Designing a minibinder against a Bacillaceae glycosyltransferase-like protein

The target is a glycosyltransferase-like family protein from Bacillaceae, or possibly one domain of it. The binding site is mostly loops, with some adjoining helix.

Target sequence: MNLKKTISFICCVTNEALFKRCCAHIEQLYMPSGYQSEIVPVRGAVSMTAGYNSGMNQAVGQYKVYLHQDSFILNQSFLYDLLFIFQNNKNLGLLGVIGTRKLPFHGMWWLSDYKFKVGKIIEVRDTFKQTIFVDTTYMYEKVACIDGLLMVTQYDLTWPEEAITGWHFYDTAQSLQYAKEGYDVGVAHQSSPWVIHYCESSTMKGYYEALPAFQQWRKQLT

Starting binder, 88 residues: MLEELLEELKSRVESAEENNDYSEDTLNGIAVASQKVYEAAKEYFGEDPFKAILEYDEDAKEDLDNASKEEQALKIAKALIKYLDKVL

This is the structural model for those sequences.
């Protein structure tokens, strides 16, 4: 098996029906010649960072796609597009579909100035809502932070599971780690939204309680 | 500088409420003004203002914990204003 030609999808699973739908979308993706994929479910995770470290350590692929169980990939050419972007941009460490070029001091990327927001998604709550921010004319737009609904890497970095616990800030923290290591963090160019996010469980509970630990960790990182 | 930034934030919130205007543009302006106040307050006091808010203001803590994604810009702004009016 050529590990450079494997793409690993890593997902923390708490809802098997949503995960089954997520997997159905992954299984419909066009596979580039000579490549294979695997799906690495992580069950019983005590935090997002710990779950993603467990998945990362189990995965055999060079390219790792970390996604929520309610993120459904619509772009059937997703794997072709990922490989094209990463193989032409060796300094790109982390790629997503939505994020911000400038992270607010409180770390809530979606509260950044609208002009810094980049990317596209479709969100489903009560209805479908398409969100389109600034688009790039190149393969990706360099950003400070991407959203955790989908995070793709070509180089591994350990998720900061000791300091960033629970279910919040894992995406922001990992984005900052890739930038600290000298990699680009990017939002992919999307002719149309790549991902539909089924947002029924979006909540702010525990978020502001996790904020001091995130800020302490962020201060030490810089 | 913090007091000037706080007055700008107050003005934006008051205008939004008076006009019943919670459009994306208005909420974006509030979010940006709140970020400036947050940064200035953190510099002025030497600690994260949300740490103080969560410890001493149970109403603001409850509002923030229960805010939907769409409510966050306004509720963050109000929590900052209430806290800073108390300590300045």
């Amino acid at each position: 098996m050529n590990l450079k030609k494997t793409i690993s999808f890593i997902c923390c699973v708490t809802n098997e029906a949503l995960f089954k739908r997520c997997c159905a979308h992954i299984e419909q993706l066009y596979m580039p010649s000579g490549y294979q994929s695997e799906i690495v479910p992580v069950r019983g995770a005590v935090s997002m960072t710990a779950g993603y470290n467990s998945g990362m350590n189990q995965a055999v692929g060079q390219y790792k796609v970390y996604l929520h169980q309610d993120s459904f990939i619509l772009n059937q050419s997703f794997l072709y597009d990922l490989l094209f972007i990463f193989q032409n941009n060796k300094n790109l460490g982390l790629l997503g579909v939505i994020g911000t070029r400038k992270l607010p001091f409180h770390g809530m990327w979606w509260l950044s100035d609208y002009k810094f927001k980049v990317g596209k998604i479709i969100e489903v709550r009560d209805t479908f809502k398409q969100t389109i921010f600034v688009d790039t004319t190149y393969m990706y737009e360099k950003v400070a932070c991407i959203d955790g609904l989908l995070m793709v890497t070509q180089y591994d970095l350990t998720w900061p599971e000791e300091a960033i616990t629970g279910w919040h800030f894992y995406d922001t923290a990992q984005s900052l780690q890739y930038a600290k290591e000298g990699y680009d963090v990017g939002v992919a160019h999307q002719s149309s939204p790549w991902v539909i996010h089924y947002c029924e469980s979006s909540t702010m509970k525990g978020y502001y309680e996790a904020l001091p630990a995130f800020q302490q960790w962020r201060k030490q990182l810089t | 500088m913090l007091e000037e930034l706080l007055e700008e934030l107050k003005s934006r919130v008051e205008s939004a409420e008076e006009n019943n205007d919670y459009s994306e543009d208005t909420l974006n302006g509030i979010a940006v003004a709140s970020q400036k106040v947050y940064e200035a307050a953190k510099e002025y006091f030497g600690e994260d203002p949300f740490k103080a808010i969560l410890e001493y203001d149970e109403d603001a803590k409850e509002d923030l914990d229960n805010a939907s994604k769409e409510e966050q810009a306004l509720k963050i702004a109000k929590a900052l204003i209430k806290y800073l009016d108390k300590v300045l």

One side of the site runs from target Pro104 to Tyr114 and the other from Ser202 to Leu211, both mixing hydrophobic and polar side chains. All structures and outcomes here come from computation, with nothing measured experimentally. Each round makes substitutions in the binder and is compared with the baseline, the best design so far.

What does Asp65Glu + Gln72Ala do to the starting design? Computed binding goes up sharply, and this becomes the baseline. In helix 4, Asp65 merely sat near the like-charged target Glu209. Glu65 still does, but in a shifted pose it also packs against target Lys205 and Tyr208 and hydrogen-bonds to the backbone of Lys205 and Gly206. In helix 5, Ala72 gives up glutamine's contacts with target Trp110 but keeps Met204. A longer reach at 65 and less bulk at 72 may seat the binder better, though their contributions cannot be separated.

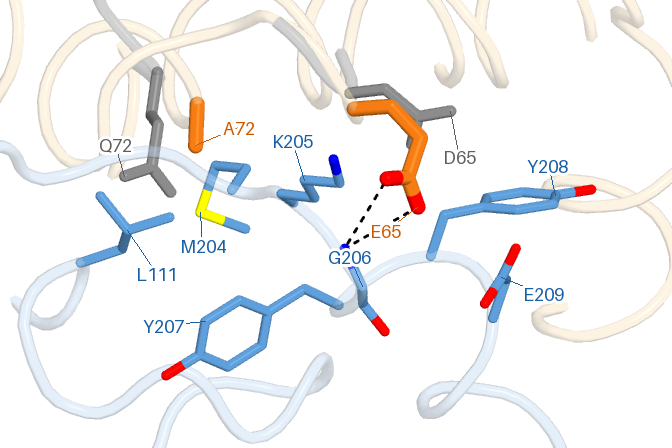
Asp65Glu + Gln72Ala near target Met204, Lys205, Tyr208 and Glu209, with old side chains gray, new ones orange and target residues blue. Only one of the repeated predictions is pictured each time, with dashes for its possible hydrogen bonds; the text goes by what most predictions agree on, which may be fewer bonds.

How does Ala72Leu fare? It is a poorer predicted binder. Leucine adds packing on target Trp110, but binder Leu64 loses target Met204 and binder Glu65 loses its backbone hydrogen bond to Lys205. The extra bulk probably holds helix 4 away from that loop.

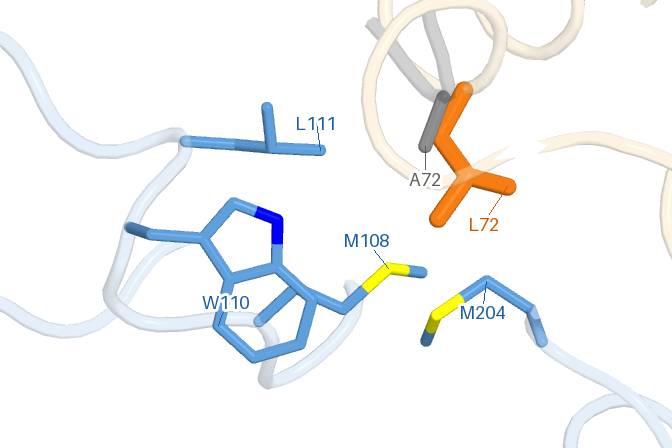
Ala72Leu with target Trp110, Leu111 and Met204.

What happens with Ala67Ser + Ala72Met? Computed binding goes down. Ser67, in a binder loop, keeps alanine's backbone hydrogen bond to target Met204. Met72 reaches target Met108 as well as Met204, while binder Leu64 loses Met204 and binder Lys69 loses a hydrogen bond to Trp110. The resemblance to the previous round suggests crowding at 72, without isolating it.

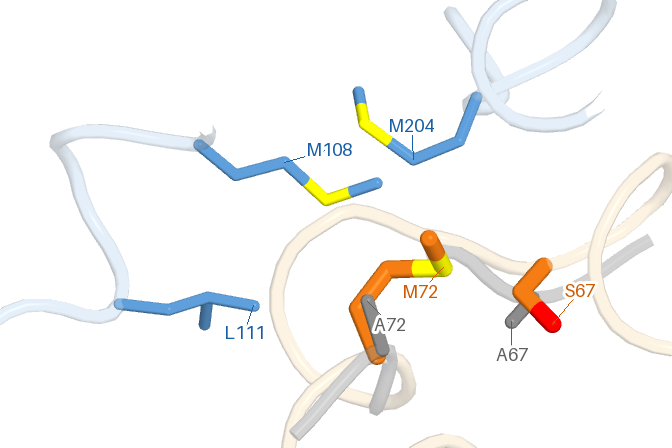
Ala67Ser + Ala72Met with target Met108, Leu111 and Met204.

What is the effect of Leu64Val? The design is much less likely to bind, by the model. From helix 4, leucine rested against target Met204 and Tyr208, whereas valine only grazes Met204. It is still hydrophobic but seems too short to fill the space.

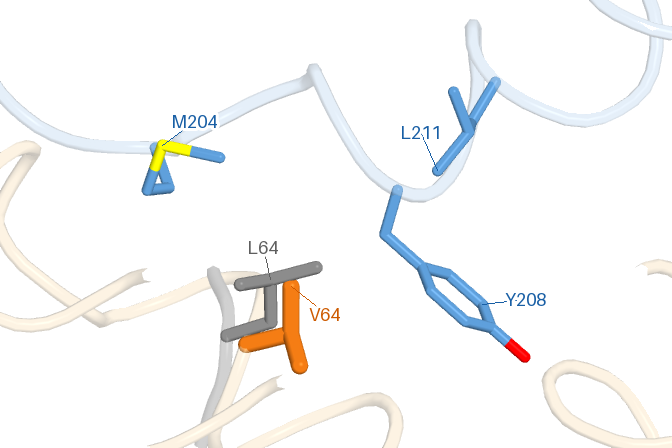
Leu64Val with target Met204, Tyr208 and Leu211.

Where does Phe50Ile lead? To a poorer predicted binder. The phenylalanine in helix 3 spanned target Phe105, His106, Leu211 and Gln215, while isoleucine meets only Tyr208. Helix 2 gains some packing, but apparently not enough to replace a broad ring bridging both sides of the site.

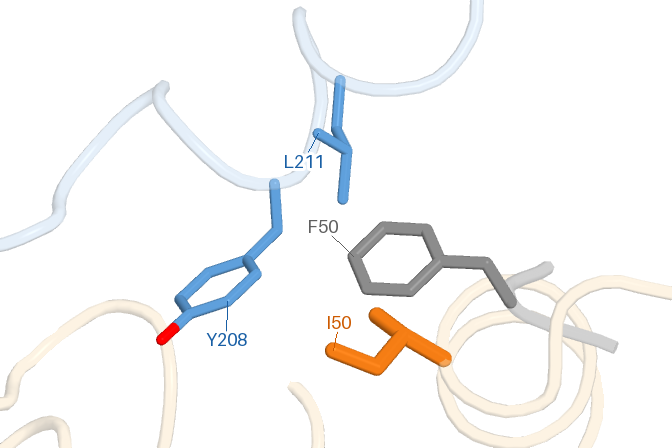
Phe50Ile with target Tyr208 and Leu211, the old binder laid onto the new pose.

What follows from Tyr38His? Computed binding goes up, and His38 joins the baseline. Either ring packs from helix 2 against target Phe105, so the local contact does not explain the gain. The smaller ring may let other parts settle: binder Phe50 trades target His106 and Gln215 for Tyr208, and binder Glu65 and Lys69 gain hydrogen bonds to the backbone of Glu209 and Ser202, respectively.

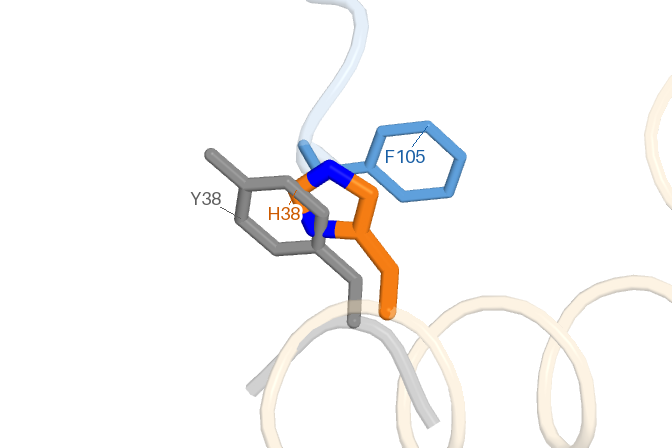
Tyr38His with target Phe105.

How does Glu65Val + Ala72Phe compare? It is less likely to bind, by the model. Val65 touches only target Glu209, giving up glutamate's hydrogen bonds along the loop. Where Ala72 met target Leu111 and Met204, Phe72 spreads over His106, Met108, Leu111, Tyr208 and Leu211, and the pose moves. The added hydrophobic contact apparently cannot offset what is lost, though either substitution could be responsible.

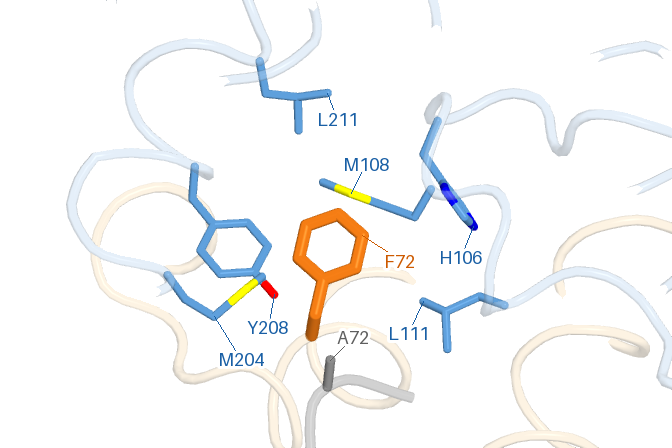
Ala72Phe with target His106, Met108, Leu111, Met204, Tyr208 and Leu211.

What comes of Ser68Leu? Computed binding drops steeply, and the model cannot place the binder reliably. This loop serine only brushed target Ser202, Thr203 and Met204. Leucine may not fit there or may disturb the binder's loop, but without a dependable structure both remain guesses.

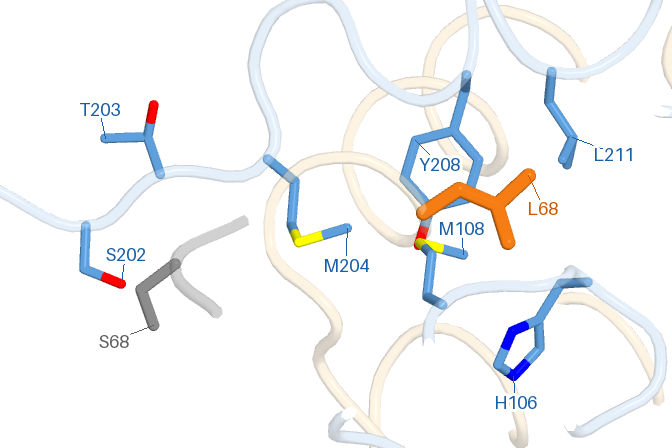
Ser68Leu laid onto the earlier design's pose, with target Ser202, Thr203 and Met204.

What does Ser34Ile + Phe50Val bring? A much poorer predicted binder, in an altered pose. Position 34 in helix 2 stays marginal, skimming target His106 instead of Phe105. Val50 keeps target Tyr208 and Leu211 but loses Phe105, as does binder Gln35. This fits a need for the ring at 50, although Ile34 may contribute.

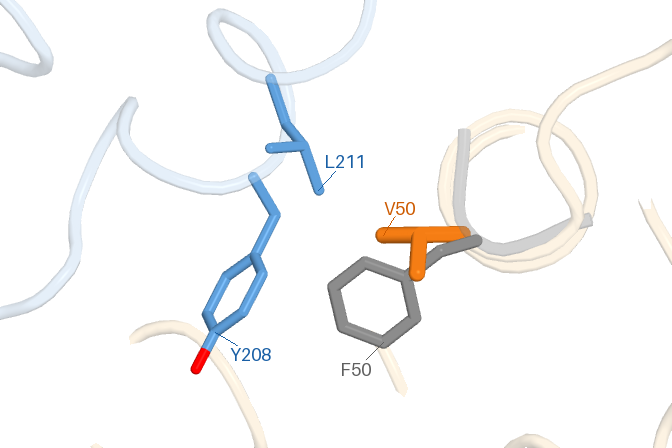
Phe50Val with target Tyr208 and Leu211, the old binder laid onto the new pose.

How does the design respond to Asn28Leu + Leu64Phe? Computed binding goes down a long way. In helix 2, Asn28 hydrogen-bonded to target Asp113 and the backbone of Tyr114. Leucine's side chain cannot, and only packs on Tyr114. Phe64 touches target Tyr208 as leucine did, but binder Phe50 and Glu65 lose their packing on that ring. Lost hydrogen bonds and crowding are both plausible causes.

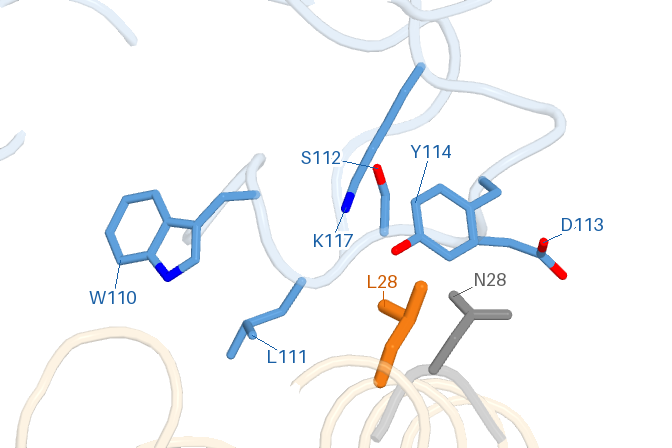
Asn28Leu with target Trp110, Asp113 and Tyr114.

What about Phe50Glu + Leu54Trp? By the model, the design is far less likely to bind. Glu50 still touches target Phe105 and Leu211 and hydrogen-bonds to Gln215, but loses Tyr208. Trp54, also in helix 3, keeps leucine's contacts with target Tyr208 and Leu211 and adds a hydrogen bond to Tyr208. A charge in this hydrophobic patch may be costly, as may tryptophan's bulk, and binder Asn28 and Lys69 also lose hydrogen bonds.

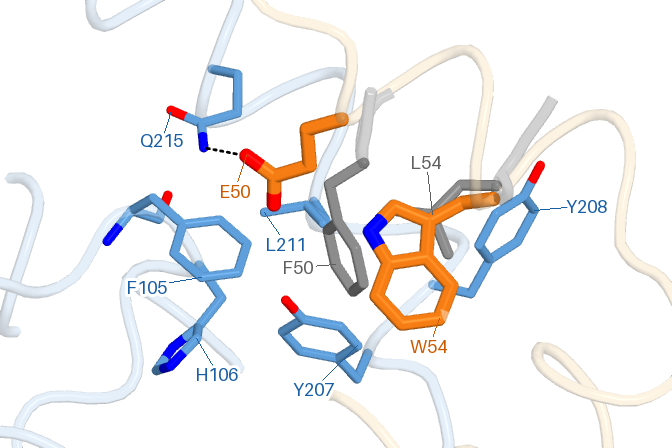
Phe50Glu + Leu54Trp with target Phe105, Tyr208, Leu211 and Gln215.

What results from Asp63Glu + Ala67Ser? It is a better predicted binder, and both substitutions enter the baseline. Position 63 in helix 4 has no lasting target contact either way, and 67 keeps its backbone hydrogen bond to target Met204, so direct contacts offer no explanation. Nearby, binder Glu65 gains packing on target Lys205 and binder Glu70 hydrogen-bonds to Ser202, which suggests a subtle adjustment of the binder's loop. Neither substitution can be credited alone.

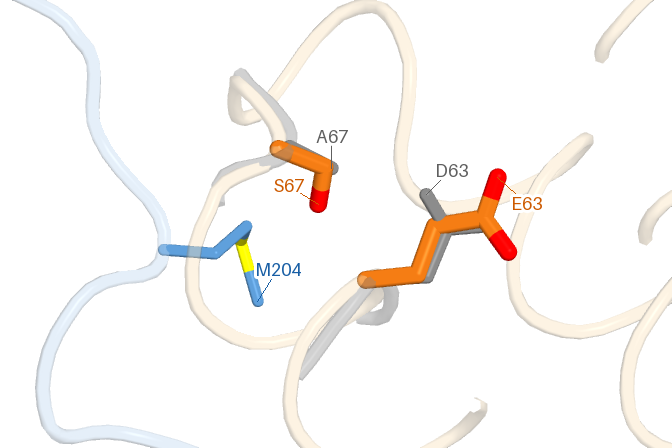
Asp63Glu + Ala67Ser with target Met204.

What does Glu65Phe + Ala72Ile do? Computed binding falls heavily, and no trustworthy pose emerges. Phenylalanine lacks the polar group that glutamate offered the target's Lys205 to Glu209 stretch, and isoleucine adds bulk where alanine sat against Leu111 and Met204. Either could prevent the binder from seating.

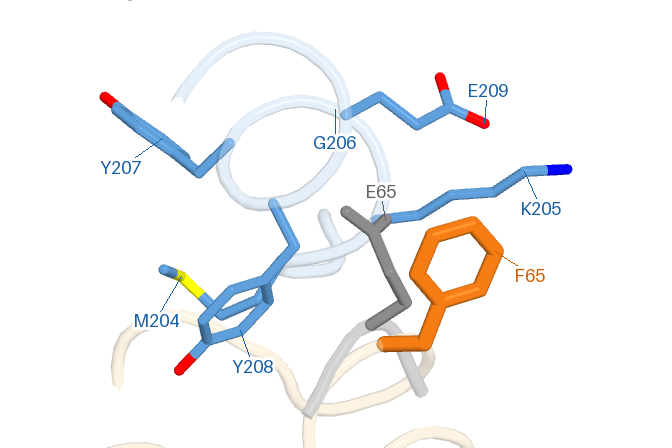
Glu65Phe with the target loop from Met204 to Glu209.

How does Glu65Lys + Ile76His turn out? It is a far poorer predicted binder. Lys65 turns the like-charge pairing with target Glu209 into a salt bridge, but forfeits the hydrogen bonds to the backbone of Gly206, Tyr208 and Glu209. His76 in helix 5 keeps isoleucine's packing on target His106 and Tyr208 and adds a hydrogen bond to Tyr208. Glutamate's backbone bonds may be worth more than the salt bridge, or histidine may be too polar here.

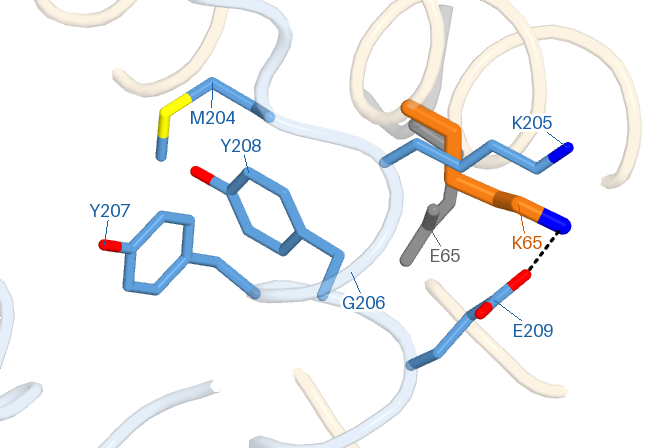
Glu65Lys with target Lys205, Gly206, Tyr208 and Glu209.

What is the result of Lys51Met? Computed binding is essentially unchanged, so the baseline keeps Lys51. That helix 3 lysine had no persistent target contact, while methionine reaches target Leu211 and Gln215. The new packing may be too peripheral to matter.

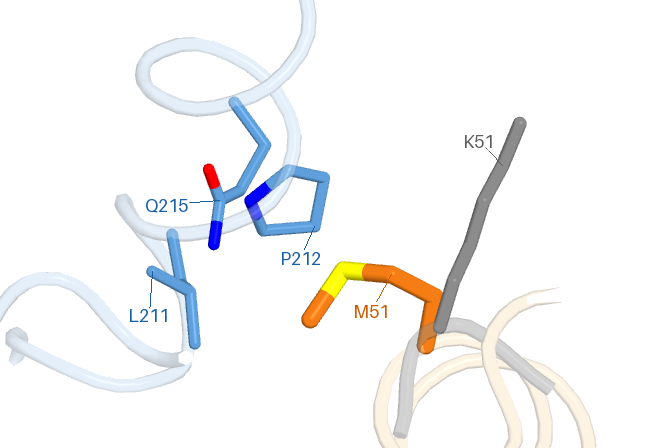
Lys51Met with target Leu211, Pro212 and Gln215.

The best design carries Tyr38His + Asp63Glu + Asp65Glu + Ala67Ser + Gln72Ala. It is a far better predicted binder than the starting design, with a confidently modelled interface.

Final sequence: MLEELLEELKSRVESAEENNDYSEDTLNGIAVASQKVHEAAKEYFGEDPFKAILEYDEDAKEELENSSKEEAALKIAKALIKYLDKVL

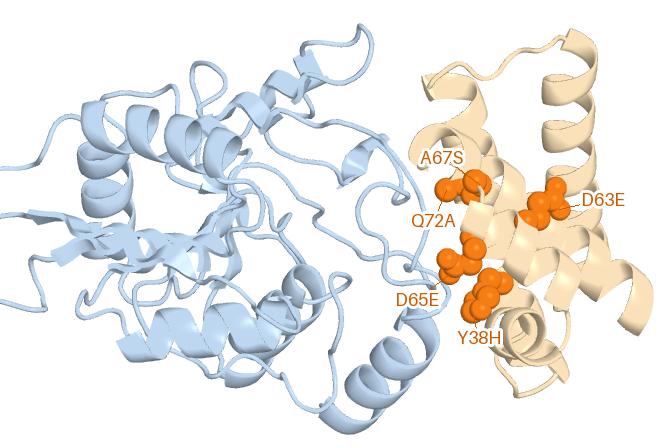
The final complex, with the target pale blue, the binder pale orange and side chains that differ from the start as orange spheres.

The predictions favor a binder that covers target Phe105, Tyr208 and Leu211 with well-fitted hydrophobic side chains: an aromatic ring at binder position 50 and leucine at 64, supported by Leu54 and Ile76. Histidine is preferred to tyrosine at 38, against Phe105. Along the target's Lys205 to Glu209 loop, the favored designs have glutamate at 65, hydrogen-bonding to the backbone despite the nearby negative charge. They also keep Asn28 bonded to target Asp113 and Tyr114, and pair Glu63 with Ser67, although these positions were never changed alone.

Near target Met204, the predictions favor small side chains, with alanine at binder position 72 and serine at 68. They argue against adding bulk there, shortening Leu64, or giving up the ring at 50 or the glutamate at 65. A new contact or salt bridge is not enough to raise computed binding, especially when existing packing and hydrogen bonds are lost along the way.